Minibinder design against a bacterial DUF302 domain-containing protein

The target surface covered by this 63-residue minibinder consisted of a helix, a neighboring strand and the loop that followed it. All structures and outcomes here reflect how a prediction model saw the interface, and none was measured in a lab.

Target: MPVASFHEYARNLSDHLHETLRSGQAKTLVLEVDQRSVTRGQISGLLTFEDQSELHFREFIDVSQPEPKLAFAYHYQGAERELIFRYDNAAHRPSLAIYPHKHIETAVVECPVPTLAGVIDEILKRREL

Starting binder: MKVRYRAEFIYEPSRVSLRIVDLNDGRSFFIDFPHESEEEGDRVFEEARDFMWDFFEERLRRQ

Co-folded model of the target and the binder:
């Protein structure tokens, strides 16, 4: 369902993050909200899991746009801060400037636009026995 | 209008803790929501979450 405001977007995203805490699969959530206008703002934060791994996330949003998520970064690291994976759409090099991409151990690959909920699901599946 | 805050939300076995920091002036508010059971914990968690959003909405409305 489309949303009319950045506040509504941020609230919806936060509700999903809180489900991860409620389920006991995550221990803490730090959430930073920087609303810049009715339609525009940044949401960032940190989700810490029971094994001390961390998901750092950031989204820059303009709900007035056809593709509201203007920029994003989702960085999952282990307890020793080692990178496990990262998704972002930052322009690191001219050849990748427009497309979302995923960083893995030895490669950067193009990918569909991820969602924070999908990234969390990937983390939880990864942490299964 | 610029509303900036950090909310630190911690779920523990016997309480839910919420710390809210207004990033414009650095003032912080810390609230503990104690509970005695998993069932009570779920309700307390929802209360803490709703308090956080009520806090944010109040600041937005005043700005």
């Amino acid at each position: 369902m489309p949303v009319a405001s950045f506040h509504e977007y941020a609230r919806n995203l936060s509700d999903h993050l809180h489900e991860t805490l409620r389920s006991g699969q995550a221990k803490t959530l730090v959430l930073e909200v920087d609303q810049r206008s009715v339609t525009r703002g940044q949401i960032s934060g940190l989700l810490t899991f029971e094994d001390q791994s961390e998901l750092h996330f950031r989204e820059f949003i303009d709900v007035s746009q056809p593709e509201p998520k203007l920029a994003f970064a989702y960085h999952y690291q282990g307890a020793e801060r080692e990178l496990i994976f990262r998704y972002d759409n930052a322009a690191h090099r001219p050849s990748l400037a427009i497309y979302p991409h995923k960083h893995i151990e030895t490669a950067v690959v193009e990918c569909p636009v991820p969602t924070l909920a999908g990234v969390i699901d990937e983390i939880l599946k990864r942490r299964e026995l | 209008m610029k509303v900036r805050y950090r909310a630190e939300f911690i779920y523990e076995p016997s309480r839910v803790s919420l710390r809210i920091v207004d990033l414009n002036d650095g003032r912080s508010f810390f609230i503990d929501f104690p509970h005695e059971s998993e069932e009570e914990g779920d309700r307390v968690f929802e209360e803490a979450r709703d308090f956080m959003w009520d806090f944010f909405e109040e600041r937005l409305r005043r700005q």

Each step mutated the binder and was compared with the parent, the best design up to that point.

The first step combined K2H, in the binder's opening loop, with F56Y, in its helix. Neither old residue had reliable contacts, because the starting design could not be placed with confidence. Predicted binding was much stronger, and this became the parent. His2 hydrogen-bonded to target Asp34, while Tyr56 lay against target His7 and Val33 and hydrogen-bonded to Gln35. These polar links may have anchored the binder, though their contributions were not separated.

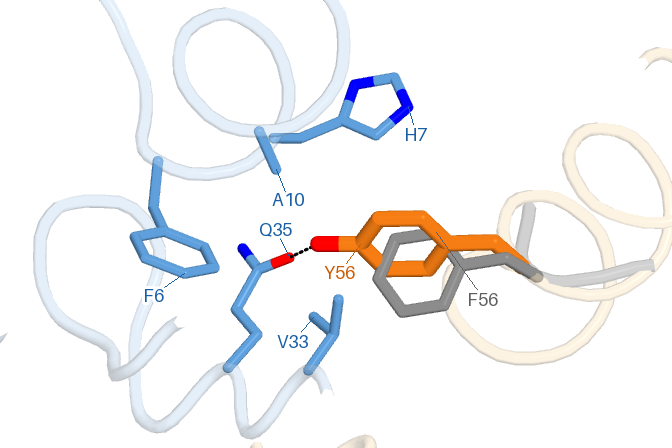
F56Y near target His7, Val33 and Gln35, with the old side chain gray, the new one orange and target residues blue. Here and below, any dashes link polar atoms that lie close in one sampled model; the text follows the consensus of the predictions, so the two can differ.

R49L replaced a helix arginine that rested on target His18. The predicted effect was neutral, and the parent stayed. Leucine touched the same histidine, suggesting that this contact needed no charge.

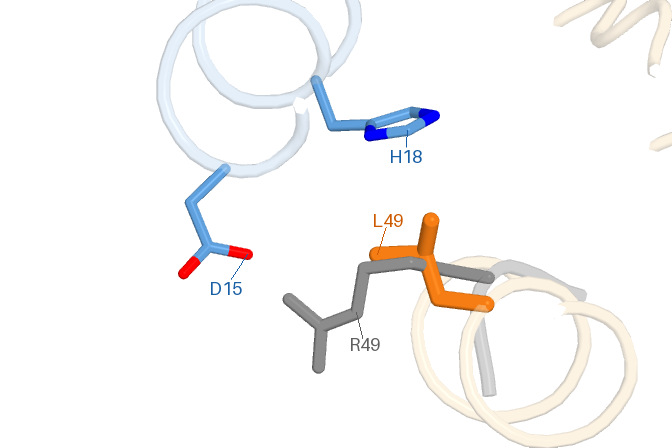
R49L with target Asp15 and His18.

Next came R6Y and E57Y. In the binder's strand, Arg6 had touched target Val30; in its helix, Glu57 had met target His7 and formed a salt bridge with Arg11. The pair was computed to be highly unfavorable and was dropped. Tyr6 still reached Val30, but Tyr57 made no lasting contact, and binder Phe9 left target Leu21. Losing the salt bridge was a plausible cause, though neither mutation was tested alone.

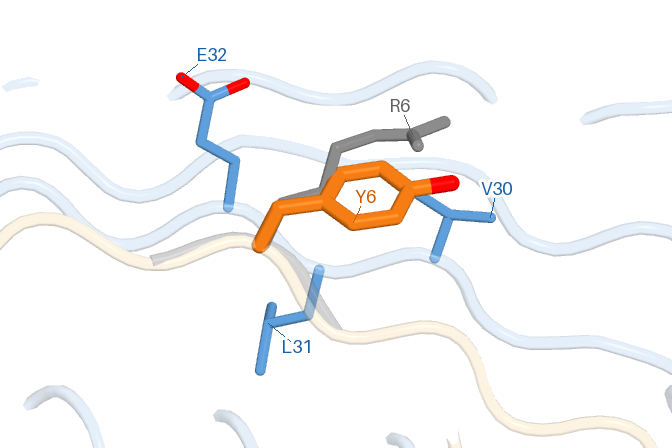
R6Y beside target Val30, Leu31 and Glu32.

M52V and Y56F both altered the helix, where Met52 had touched target His18 and Tyr56 had engaged target His7, Val33 and Gln35. Predicted binding was much weaker, so the parent was retained. The shorter Val52 had no stable partner, and Phe56 kept its neighbors but lacked the hydroxyl to hydrogen-bond with Gln35. Either loss could have mattered, and a new contact between binder Arg6 and target Glu32 evidently did not compensate.

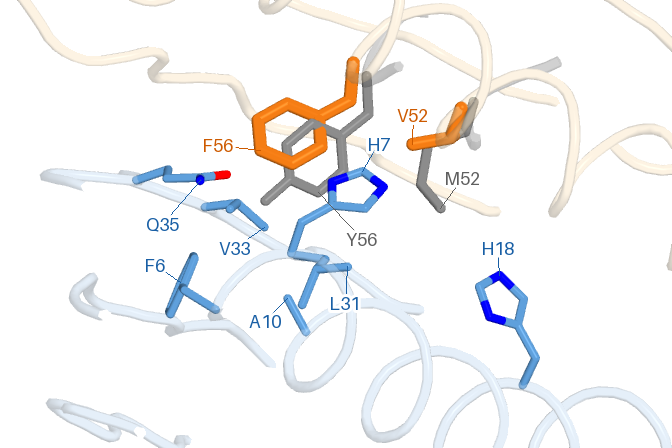
Y56F and M52V among target His7, His18, Leu31, Val33 and Gln35.

A7S and F9L changed strand residues whose backbones hydrogen-bonded to target Leu31 and Leu29, respectively; the Phe9 ring also lay against target His18 and Leu21. Predicted binding was essentially unchanged, and neither was kept. All these contacts survived, probably because serine was small and leucine supplied a similar nonpolar surface.

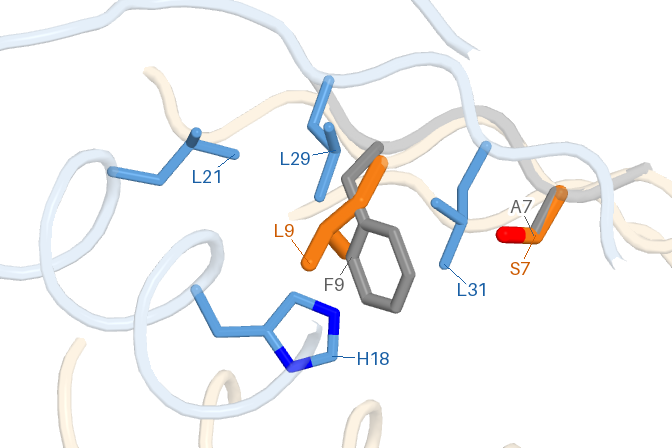
F9L and A7S with target His18, Leu21, Leu29 and Leu31.

F9M alone replaced the same ring next to target His18 and Leu21. It was computed to be neutral, leaving the parent in place. Methionine preserved both contacts and the backbone bond to target Leu29, so aromatic character appeared dispensable.

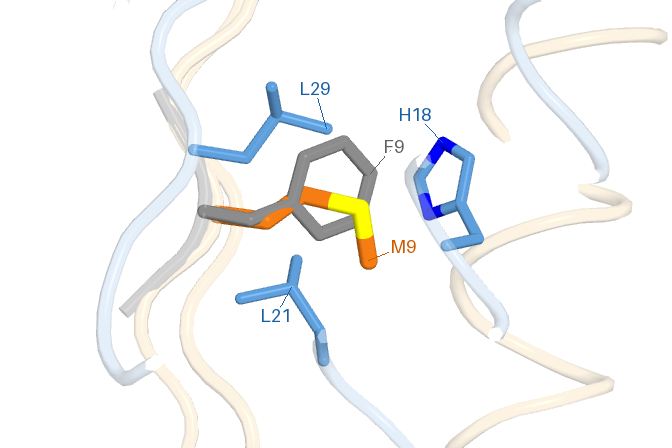
F9M near target His18, Leu21 and Leu29.

V3Q targeted a strand valine whose backbone hydrogen-bonded to target Gln35. The predicted effect was strongly negative, and the mutation was discarded. The binder could no longer be positioned reliably. Glutamine could in principle make the same backbone bond, so the contacts did not explain this; valine's greater preference for strands may have mattered.

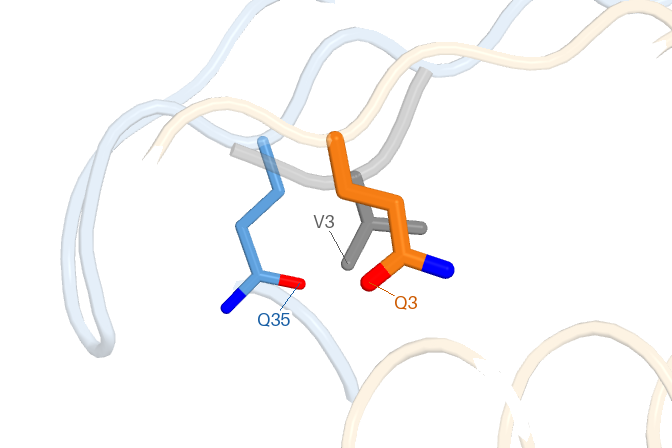
V3Q beside target Gln35.

R4K and R49K exchanged two arginines for lysines, one in the strand against target Asp34 and one in the helix against target His18. Together they were computed to be favorable, and both entered the parent. Each lysine retained the old contact, and Lys49 added a salt bridge to target Asp15, despite sitting near the like charge of target Arg22. The bridge may have helped, but the gain belonged to the pair.

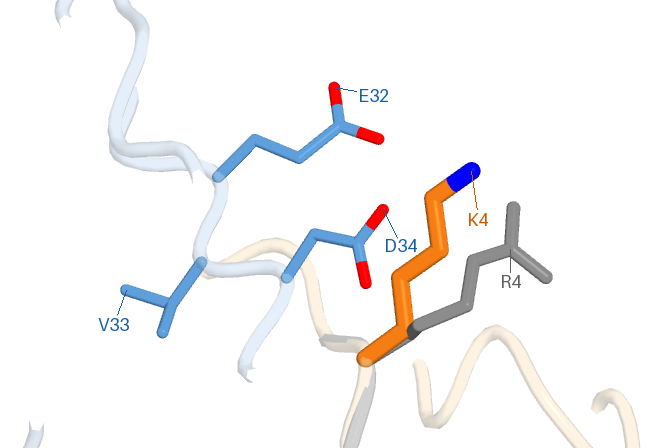
R4K with target Glu32, Val33 and Asp34.

R6M and F45Y followed. Arg6 now formed a salt bridge with target Glu32 besides touching Val30, and Phe45, in the helix, lay against target His18, Leu21 and Arg22. Predicted binding was weaker, and the pair was set aside. Met6 kept only Val30. Tyr45 hydrogen-bonded to His18 and still met Arg22, but both it and binder Phe9 lost Leu21, while binder His2 gained target Arg36. The missing charge pair or the added hydroxyl beside a nonpolar residue could have been responsible.

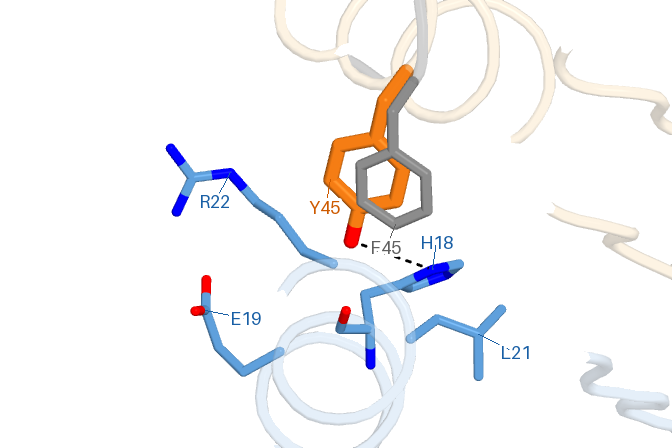
F45Y near target His18, Glu19, Leu21 and Arg22.

F9Y added a hydroxyl to the ring that sat by target His18 and Leu21. The predicted effect was negative, so Phe9 remained. Tyrosine kept the existing contacts and also leaned on target Leu29, so no lost contact accounted for the result. A polar group may have been costly to accommodate beside the leucines.

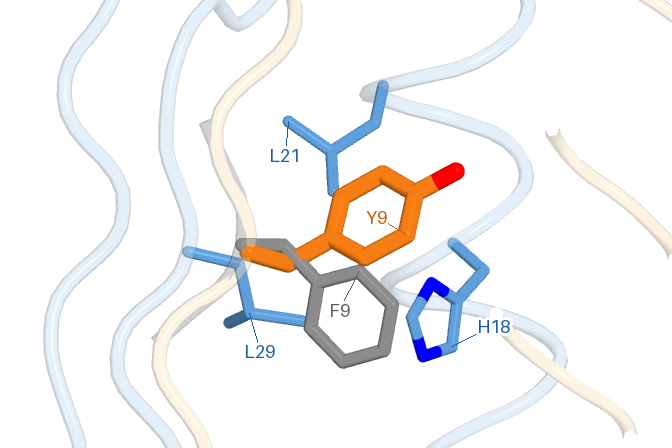
F9Y with target His18, Leu21 and Leu29.

F9D was paired with L60H, changing that ring and a helix leucine that touched target His7. The combination was computed to be very unfavorable and was not adopted. No dependable binding arrangement emerged. Putting a charge beside target Leu21 was a likely penalty, although His60 could also have contributed.

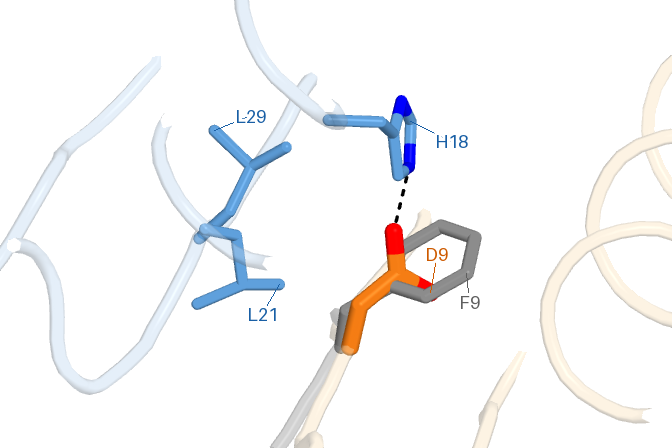
F9D near target His18, Leu21 and Leu29.

I10V and L60I were conservative swaps of a strand residue touching target Thr28 and a helix residue touching target His7. Predicted binding weakened, and the parent stood. Both contacts persisted, but binder Met1 lost target Ser37, and binder Asp42 lost a salt bridge to target Arg22. The altered shapes may have shifted the fit, though the local contacts gave no clear explanation.

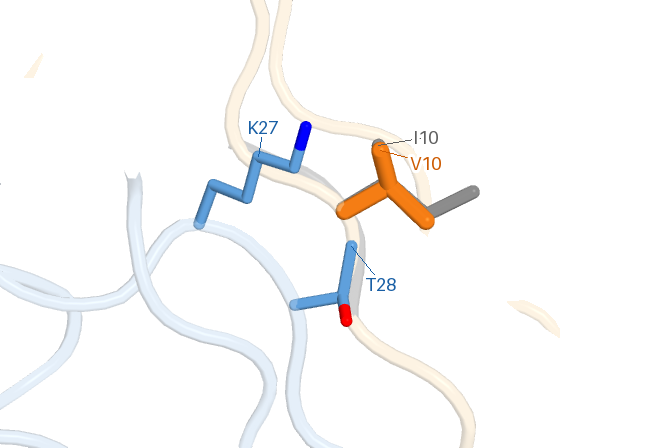
I10V beside target Lys27 and Thr28.

M1N and F9Q replaced the terminal methionine, which lay along target Gln35, Ser37 and Val38, and the ring beside target His18 and Leu21. Their predicted effect was strongly negative, and both were dropped. Asn1 only grazed target Gln35, Arg36 and Ser37. Gln9 hydrogen-bonded to His18 and kept Leu21 and its backbone bond, while binder Glu46 lost its salt bridge to target Arg22. Reduced nonpolar surface at either position may have been the cause.

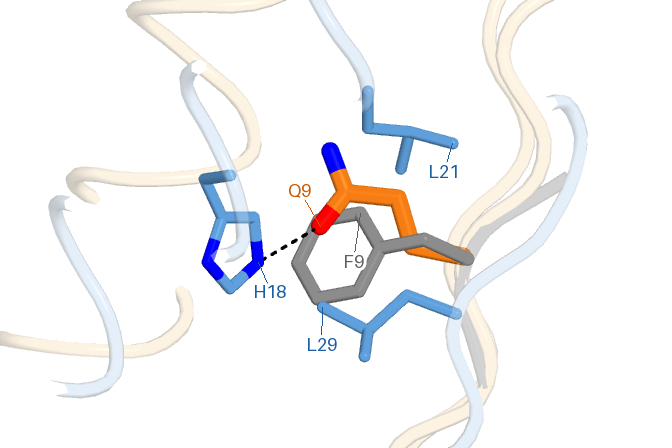
F9Q with target His18, Leu21 and Leu29.

Y56N removed the ring that covered target His7 and Val33 and hydrogen-bonded to Gln35. Predicted binding stayed about level, so Tyr56 was kept. Asparagine retained only the hydrogen bond. Elsewhere, binder Asp50 replaced Glu57 as the partner of target Arg11; binder Met52 and Leu60 gained target Leu31 and Gln35, respectively, while binder Met1 lost Gln35 and Phe9 lost Leu21. The hydrogen bond thus seemed more important than the ring, although the rearrangement may have compensated.

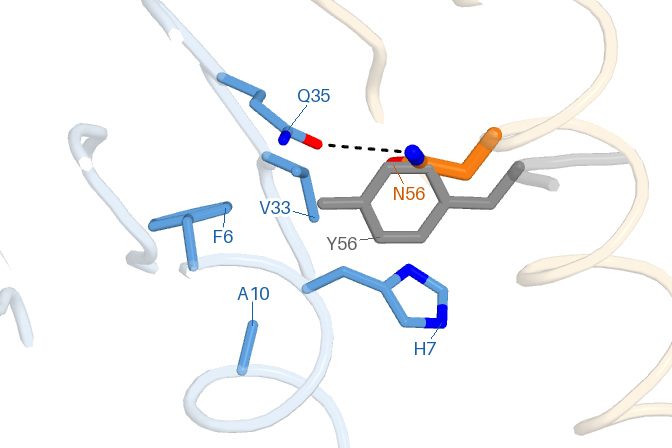
Y56N among target His7, Val33 and Gln35.

Y5F took the hydroxyl off a strand tyrosine that met target Val33 through both its side chain and a backbone hydrogen bond. The predicted effect was positive, making this the new parent. Phe5 preserved both interactions, while binder Met52 gained target Leu31 and binder Phe9 lost target Leu21. A wholly nonpolar ring probably suited the valine better.

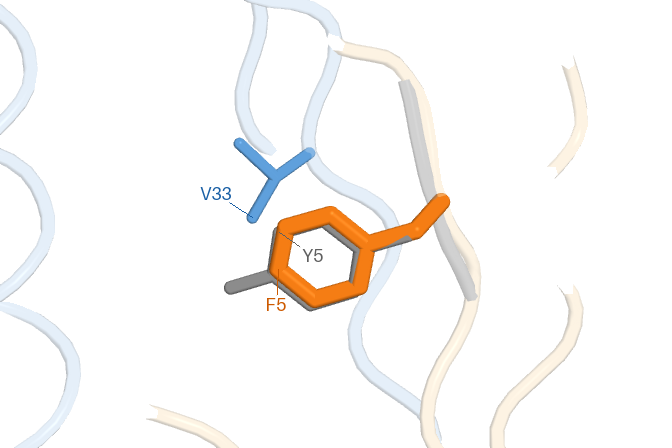
Y5F against target Val33.

E47A changed a helix glutamate with no persistent target contact. It was computed to make little difference and was not carried forward. Alanine likewise had no partner, which probably explained the tolerance. Other contacts shifted: binder Phe9 and Tyr11 gained target Leu21 and Arg22, respectively, binder Trp53 left target Ser14, and Arg22 parted from both binder Glu46 and the like-charged Lys49.

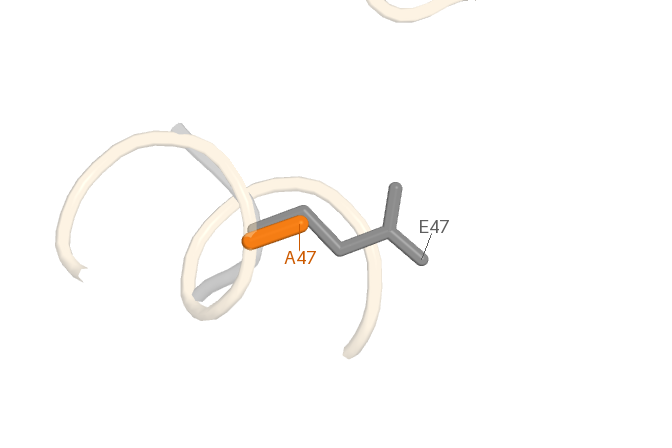
E47A, with no target residue close enough to be drawn.

The best design overall was the parent produced by Y5F, carrying K2H, R4K, Y5F, R49K and F56Y. Its predicted binding was much stronger than that of the start, and its interface was modelled with confidence.

Final binder: MHVKFRAEFIYEPSRVSLRIVDLNDGRSFFIDFPHESEEEGDRVFEEAKDFMWDFYEERLRRQ

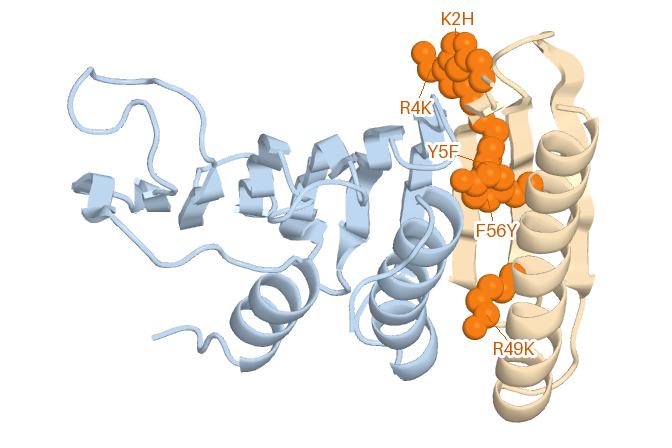
The final complex, with the target pale blue, the binder pale orange and side chains that differ from the start as orange spheres.

The predictions favored a binder strand paired with the target's, through backbone hydrogen bonds from binder positions 3, 5, 7, 9 and 11 to target Gln35, Val33, Leu31, Leu29 and Lys27. They preferred valine over glutamine at 3, phenylalanine over tyrosine at 5, and a nonpolar residue at 9, where phenylalanine, methionine and leucine all served. In the binder's helix, Phe45, Met52, Trp53 and Leu60 supplied packing, and position 56 appeared to need a side chain able to hydrogen-bond with target Gln35. Binder Arg6, Glu46 and Glu57 offered complementary charges to target Glu32, Arg22 and Arg11. His2, Lys4 and Lys49 were favored only as members of paired mutations, and the bridge from Lys49 to target Asp15 was absent from the final model. The predictions argued against polar groups at binder positions 5 and 9 and, less certainly because other mutations came along, against shortening Met1 or Met52 or removing the charges at 6 and 57.